# Designing a minibinder against a STAS domain protein

The target is a STAS domain-containing protein from Terrabacteria group bacterium ANGP1, possibly shown here as just one domain.

Target sequence: MMDPLAAVRVILKGDVVVASLEGEVDLSNARDIREDILGSIPNTATGLILDLTNTSYLDSQGIQVLLDVTELLGVRHQRIRLIVPKDALIRQVLSLTSLLSALALDQTMEDALANFQAADL

Starting binder, 92 residues: MRRRLRLSPAEALLISVVFLMQRADPEEYFEEVVEQQAEAVEGRLSPEALEEVKEAAIEYFREYAPEEAEEKARLIEEFFRALLRELARREQ

This is the structural model for those sequences.
Amino acid sequence: MMDPLAAVRVILKGDVVVASLEGEVDLSNARDIREDILGSIPNTATGLILDLTNTSYLDSQGIQVLLDVTELLGVRHQRIRLIVPKDALIRQVLSLTSLLSALALDQTMEDALANFQAADL
Amino acid sequence: MRRRLRLSPAEALLISVVFLMQRADPEEYFEEVVEQQAEAVEGRLSPEALEEVKEAAIEYFREYAPEEAEEKARLIEEFFRALLRELARREQ
């Protein structure tokens, strides 16, 4: 049996879903990954922390998944933060777009949790 | 006008090229990625816009990975030559 190109692992931290995206996202799996992430988030959750620490490859389709999830959660009034390590390629690549400011990025899980709780009012 | 969270064709191409060049053996993937990108940009980007994206990708590596920049520039030039050949083929 072939290993999947990417996997989404989910845990709950209180009312926040923590999803870890592992592996590679491209055209072949982007739609399925999007649906896996969204399907992991009950309507009662405060929001999502999406951990990209072990995401080894994205292309434009992968970036578009991040944007789609962000937009949909915004419509559902659910918060989202992305964990992107300090030197990760995705942070630098996002700076090449007009859309970097649409994403809430943190470097570590500790920062993401703190900033998620600080998102208020 | 309502804001949309959608990559432009030029942004999408730039991102995909940058990520491609970060793979261990980028040339192994050129044929596949050239075909995907030709399909995505056909009729949506002028030759001038394609040149601008190529230069932006080269500049990305000069800024963020200077030790690799000359090698990446060469690979990026090769990728865009293949992309232009594929776009020309599709016009037939």
């Amino acid at each position: 049996m072939m290993d999947p190109l990417a996997a989404v692992r989910v845990i709950l931290k209180g009312d926040v879903v923590v999803a870890s995206l592992e592996g590679e996202v491209d055209l072949s799996n982007a739609r399925d990954i999007r649906e896996d992430i969204l399907g992991s988030i009950p309507n009662t959750a405060t929001g999502l922390i999406l951990d990209l620490t072990n995401t080894s490859y994205l292309d434009s389709q992968g970036i578009q998944v991040l944007l789609d999830v962000t937009e949909l959660l915004g419509v559902r009034h659910q918060r989202i933060r992305l964990i992107v390590p300090k030197d990760a390629l995705i942070r630098q690549v996002l700076s090449l777009t007009s859309l970097l400011s649409a994403l809430a990025l943190d470097q570590t899980m500790e920062d993401a949790l703190a900033n998620f709780q600080a998102a208020d009012l | 006008m309502r804001r949309r969270l959608r990559l432009s064709p030029a942004e999408a191409l730039l991102i995909s090229v940058v990520f491609l060049m970060q793979r261990a053996d980028p040339e192994e993937y050129f044929e596949e990625v050239v075909e995907q990108q030709a399909e995505a940009v056909e009729g949506r980007l002028s030759p001038e816009a394609l040149e601008e994206v190529k230069e932006a990708a080269i500049e990305y590596f000069r800024e963020y990975a200077p030790e690799e920049a000359e090698e990446k520039a060469r690979l990026i030039e090769e990728f865009f030559r293949a992309l232009l050949r594929e776009l020309a083929r599709r016009e037939q």

The site combines helical surfaces, including target Ile63, Leu67, Val93 and Leu96, with loops bearing Glu24, Tyr57, Asp59 and Ser98. All structures and changes in binding here are computed, not measured in the laboratory.

Each trial mutates the parent sequence, meaning the best design so far, and is compared with it. Mutations always refer to the binder.

## Trial 1: R23Y and Y60E

Problem: Binder Arg23 forms a salt bridge with target Glu24 and packs against Tyr57. Binder Tyr60 hydrogen-bonds to target Gln92 and packs against it and Leu96. What do R23Y and Y60E do together?

Solution: The pair is predicted to be deleterious and is dropped. Tyr23 keeps only the packing, and Glu60 only the hydrogen bond. Losing either the salt bridge or the cover over target Leu96 could be responsible.

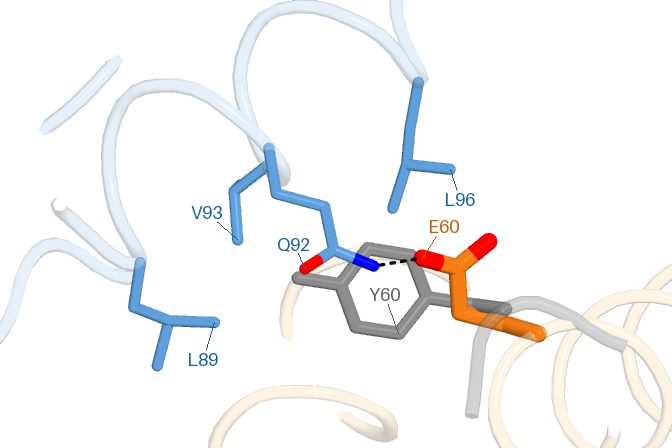
Y60E beside target Gln92 and Leu96, with the old side chain gray, the new one orange and target residues blue. These views use one predicted model apiece and draw its polar contacts as dashes; the discussion ignores those that don't recur across predictions.

## Trial 2: Y60F

Problem: How does Y60F affect binding, given that binder Tyr60 both hydrogen-bonds to target Gln92 and rests on Leu96?

Solution: It is predicted to be beneficial and joins the parent sequence. The hydrogen bond disappears, but Phe60 packs against target Leu89, Gln92 and Leu96, and binder Tyr64 also reaches Leu89. This largely nonpolar patch seems to value the ring over the hydroxyl.

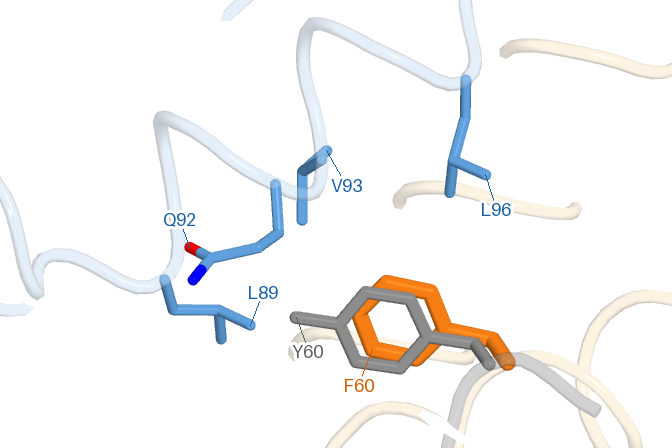
Y60F with target Leu89, Gln92, Val93 and Leu96.

## Trial 3: R23K and F60Q

Problem: Binder Arg23 contacts target Glu24 and Tyr57, while binder Phe60 covers target Leu89, Gln92 and Leu96. What follows from R23K with F60Q?

Solution: A strongly deleterious effect is predicted, so neither is kept. Lys23 makes no salt bridge and only grazes target Tyr57, while Gln60 retains just Leu96. Lysine's shorter reach and the missing ring may both contribute.

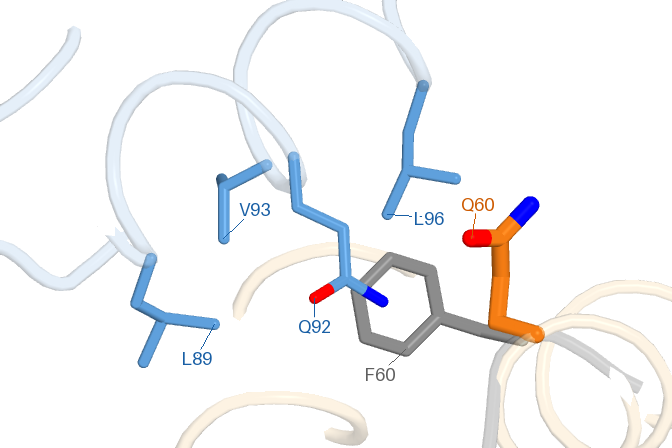
F60Q with target Leu89, Gln92, Val93 and Leu96.

## Trial 4: L5I

Problem: Binder Leu5, in a loop, packs against target Leu67, Thr70, Glu71 and Ala102, and its backbone hydrogen-bonds to Gln64. What is the effect of L5I?

Solution: The mutation is predicted to be deleterious, and leucine stays. Of those partners, Ile5 retains only Leu67, although binder Arg4 gains a salt bridge to target Glu71. Branching nearer the backbone probably fits this surface less well.

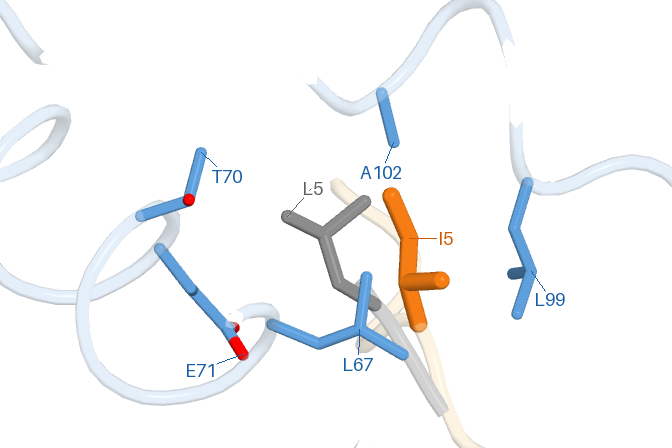
L5I with target Leu67, Thr70, Glu71 and Ala102.

## Trial 5: S16D

Problem: Binder Ser16, in the first helix, hydrogen-bonds to the side chain and backbone of target Ser60, next to Asp59. How does S16D fare?

Solution: The prediction is beneficial, and S16D is carried forward. Asp16 keeps both bonds and adds packing against target Ser60, while binder Ile15 gains contact with target Asp59. A carboxylate is a good hydrogen-bond acceptor, which may outweigh repulsion from Asp59.

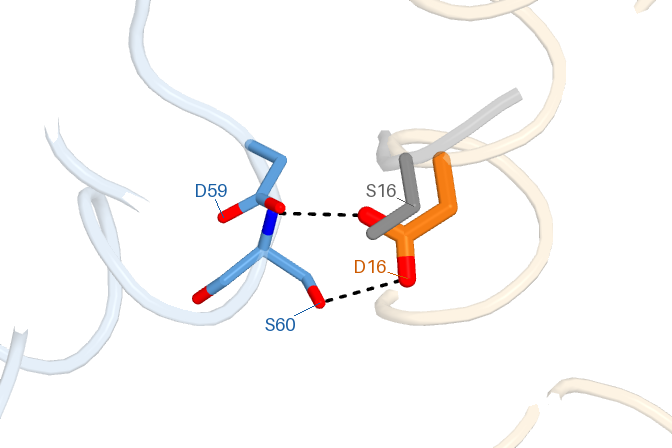
S16D with target Asp59 and Ser60.

## Trial 6: E11L and D16S

Problem: Binder Glu11 packs against target Thr97 and hydrogen-bonds to the side chain and backbone of Ser98. Binder Asp16 bonds to target Ser60. What happens with E11L and D16S?

Solution: Together they are predicted to be deleterious and are discarded. Leu11 still touches target Thr97 but loses the Ser98 bonds, and Ser16 keeps its bonds without the packing. Because D16S undoes an earlier gain, the cost of E11L is unclear.

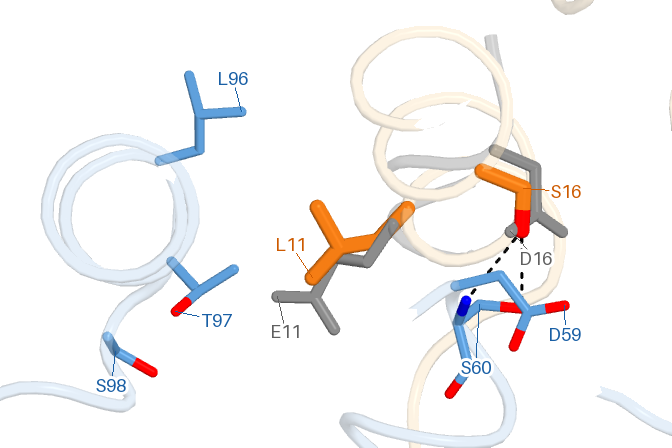
E11L and D16S with target Asp59, Ser60, Thr97 and Ser98.

## Trial 7: M1L

Problem: Binder Met1 has no lasting contact with the target. What does M1L do?

Solution: It is predicted to be neutral, and the parent sequence stands. Leu1 finds no steady partner either, which likely explains the indifference.

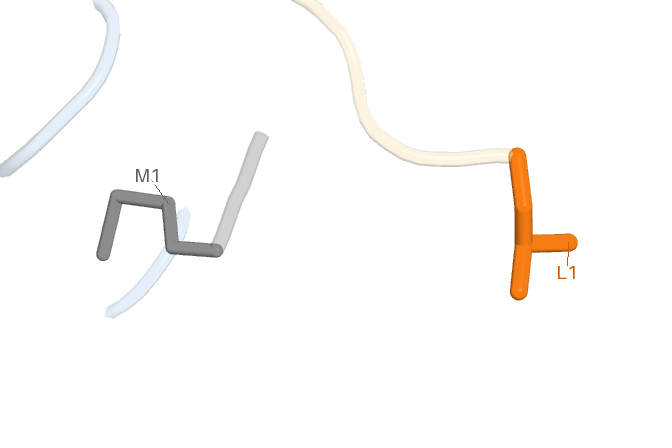
M1L, with the old binder overlaid on the new pose and no target residue near enough to draw.

## Trial 8: E11Y

Problem: Binder Glu11 lies against target Thr97 and bonds to Ser98. How does E11Y change binding?

Solution: This mutation is predicted to be deleterious and is rejected. Tyr11 keeps the packing but no hydrogen bonds, and binder Leu5 and Leu7 lose touch with target Ala102 and Thr97, respectively. The glutamate's bonds probably help seat this end of the binder.

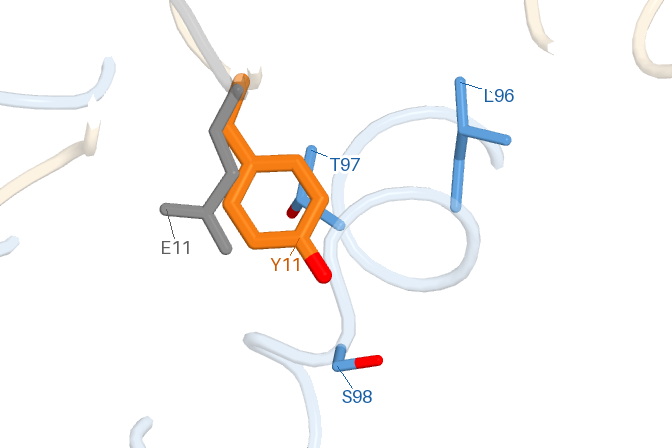
E11Y with target Leu96, Thr97 and Ser98.

## Trial 9: E11N and D16F

Problem: Binder Glu11 and Asp16 hydrogen-bond to target Ser98 and Ser60, respectively. What results from E11N with D16F?

Solution: The combination is predicted to be strongly deleterious, leaving the parent sequence unchanged. Asn11 merely packs against target Thr97, and Phe16 against Asp59. Asparagine may be too short and phenylalanine cannot make these bonds, so both serines lose their partners, though the cost cannot be apportioned.

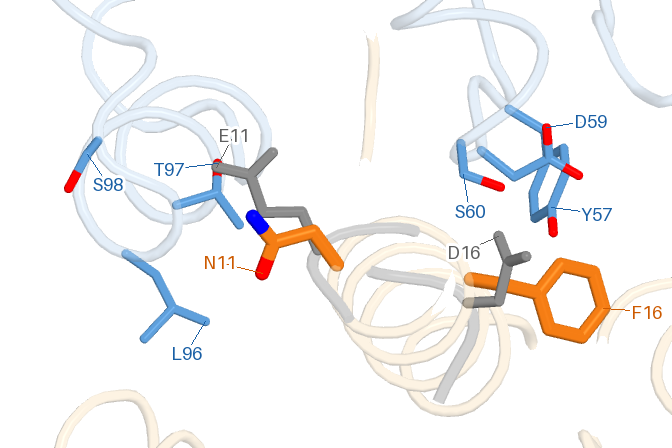
E11N and D16F with target Asp59, Ser60, Thr97 and Ser98.

## Trial 10: F19A

Problem: Binder Phe19, in the first helix, packs against target Tyr57, Leu58, Asp59, Leu89 and Val93. What is expected of F19A?

Solution: It is predicted to be beneficial and enters the parent sequence. Ala19 touches only target Tyr57 and Asp59, and binder Phe60 and Tyr64 lose target Leu89. The contacts do not explain the gain, though the ring may have been an awkward fit.

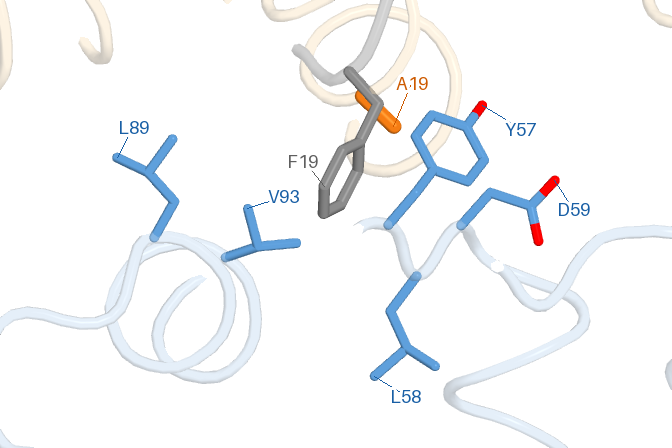
F19A with target Tyr57, Leu58, Asp59, Leu89 and Val93.

## Trial 11: L5F and Q22A

Problem: Binder Leu5 contacts target Gln64, Leu67, Thr70, Glu71 and Ala102, and binder Gln22 packs against target Leu89. How do L5F and Q22A fare?

Solution: The predicted effect is neutral, and neither is adopted. Phe5 preserves all of leucine's contacts, while Ala22 scarcely reaches target Leu89. Both changes appear tolerated, unless their effects cancel.

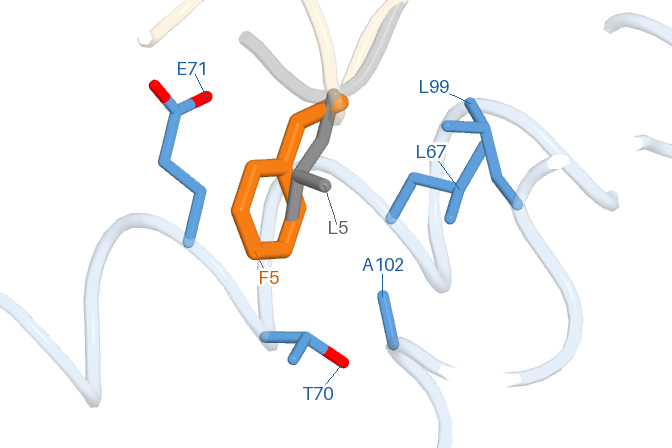
L5F with target Leu67, Thr70, Glu71 and Ala102.

## Trial 12: A19I

Problem: Binder Ala19 sits against target Tyr57 and Asp59. What does A19I do?

Solution: The change is predicted to be neutral, so alanine remains. Ile19 packs against target Tyr57 and Val93, while binder Arg23 loses its salt bridge to target Glu24. Added nonpolar contact may offset that loss.

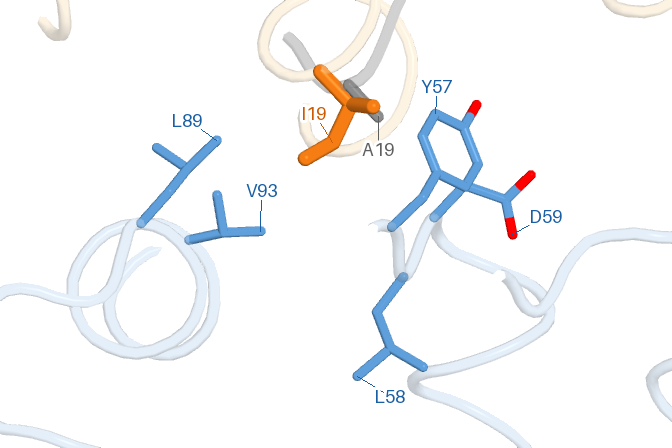
A19I with target Tyr57, Asp59 and Val93.

## Trial 13: L14Y

Problem: Binder Leu14, in the first helix, rests on target Leu96. What is the outcome of L14Y?

Solution: A deleterious effect is predicted, and the mutation is dropped. Tyr14 still packs against target Leu96, so the contacts give no explanation. A larger, more polar side chain may suit this spot less well.

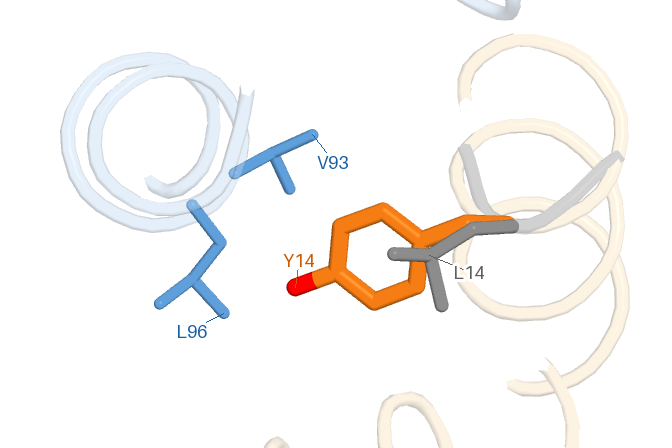
L14Y with target Val93 and Leu96.

## Trial 14: A19P

Problem: Binder Ala19 touches target Tyr57 and Asp59. How does A19P affect the design?

Solution: It is predicted to be strongly deleterious and is not kept. Pro19 touches only target Tyr57, and binder Arg23 loses its salt bridge. That bridge also disappears with A19I, so the likelier cause is helix distortion, since proline lacks a backbone amide hydrogen.

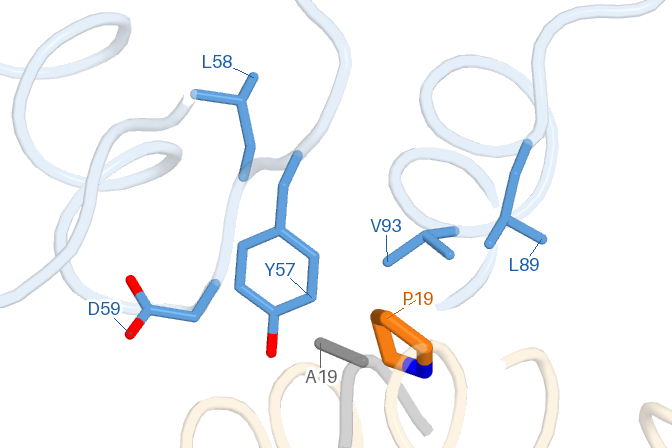
A19P with target Tyr57, Asp59 and Val93.

## Trial 15: R6E

Problem: Binder Arg6, in a loop, only brushes target Gln64 and Leu99. What does the charge reversal R6E do?

Solution: The prediction is neutral, and arginine stays. Glu6 makes the same faint contacts, with uncharged residues, so its charge probably matters little.

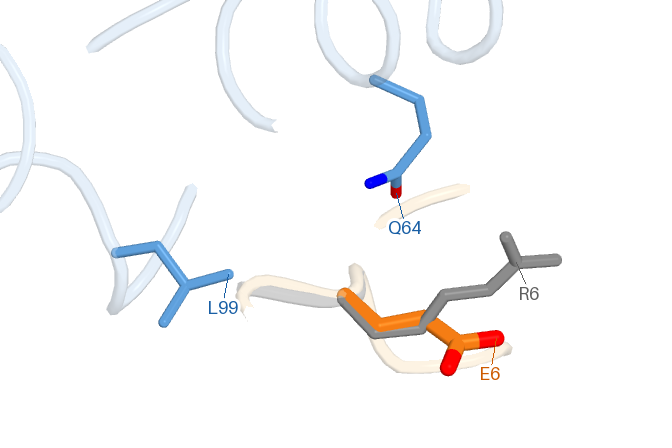
R6E with target Gln64 and Leu99.

## Trial 16: L5I

Problem: Binder Leu5 still contacts target Gln64, Leu67, Thr70, Glu71 and Ala102. How does L5I fare now that the parent sequence carries S16D and F19A?

Solution: Again it is predicted to be deleterious and is rejected. Ile5 keeps the backbone bond to target Gln64 this time but packs only against Leu67. Lost packing, which phenylalanine preserves, is therefore the likely cause.

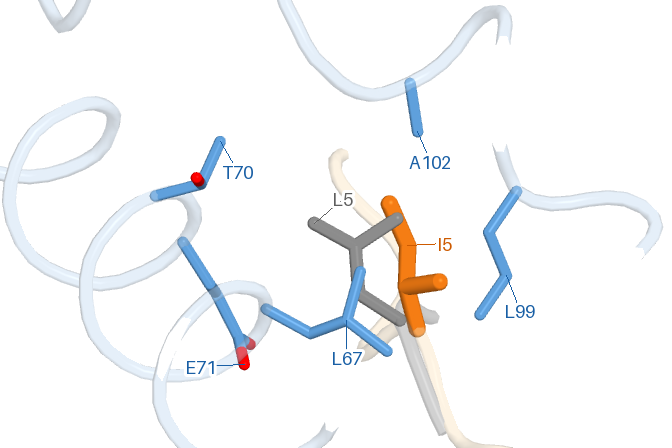
L5I with target Leu67, Thr70, Glu71 and Ala102.

## Trial 17: V33K and Y64H

Problem: Binder Val33, in the second helix, has no steady target contact, while binder Tyr64, in the third, packs against target Gln92. What do V33K and Y64H do?

Solution: The pair is predicted to be beneficial, and both join the parent sequence. Lys33 grazes target Asp26, Tyr57 and Asp59, while His64 barely reaches Gln92. Attraction between the lysine and the aspartates is plausible, but neither mutation can be credited alone.

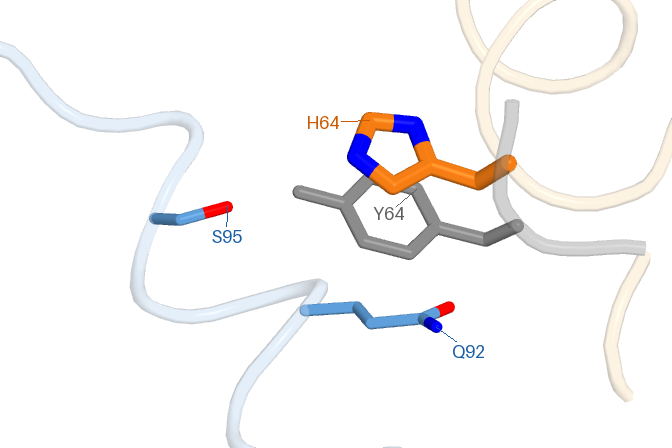
Y64H with target Gln92 and Ser95.

## Trial 18: E31K

Problem: Binder Glu31, in the second helix, makes no lasting target contact. What follows from E31K?

Solution: It is predicted to be neutral and is not adopted. Lys31 also lacks a steady partner, suggesting that added positive charge does little away from the interface.

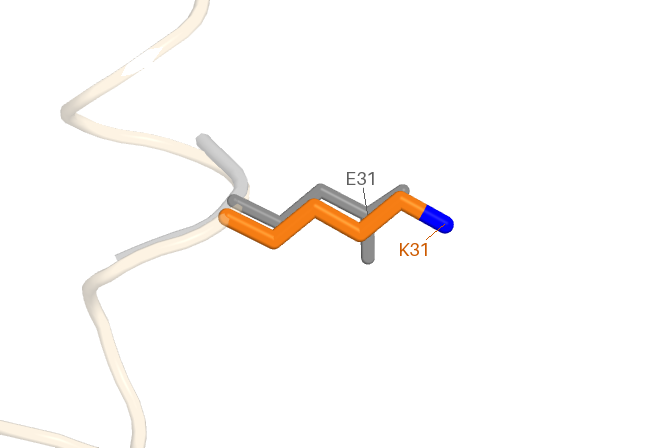
E31K, with no target residue near enough to draw.

## The resulting design

The best design comes from trial 17 and carries S16D, F19A, V33K, Y60F and Y64H. It is predicted to bind far better than the starting binder, with a confidently modelled interface.

Final sequence: MRRRLRLSPAEALLIDVVALMQRADPEEYFEEKVEQQAEAVEGRLSPEALEEVKEAAIEFFREHAPEEAEEKARLIEEFFRALLRELARREQ

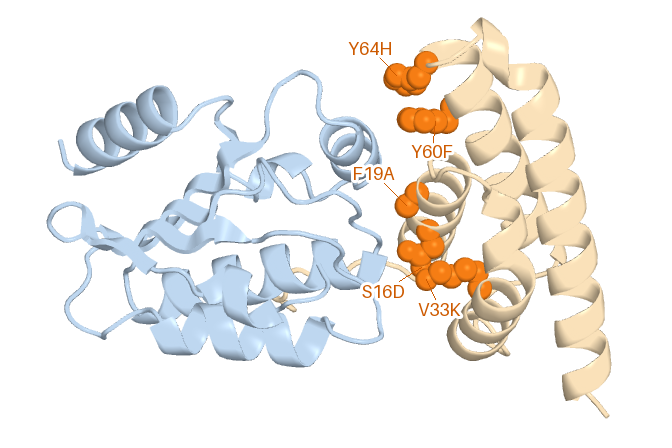
The whole final complex, with the target pale blue, the binder pale orange and side chains that differ from the start as orange spheres.

## What this target wants from a binder

The predictions favor nonpolar packing secured by hydrogen bonds. Binder position 5 suits leucine, or apparently phenylalanine, against target Leu67, Glu71 and Ala102. Binder Leu14 and Phe60 cover target Leu96, and binder Leu7 and Ile15, never varied, pack against target Ile63 and its neighbors.

For polar anchors, the predictions favor binder Glu11 facing target Ser98 and binder Asp16 facing target Ser60. Position 19 suits alanine or isoleucine. Binder Arg23 pairs with target Glu24 but is never tested alone, and Lys33 and His64 are supported only together.

The predictions argue against isoleucine at binder position 5, tyrosine at 11 or 14, phenylalanine or especially proline at 19, and probably glutamate or glutamine at 60. The changes tried at positions 1, 6 and 31 make little predicted difference.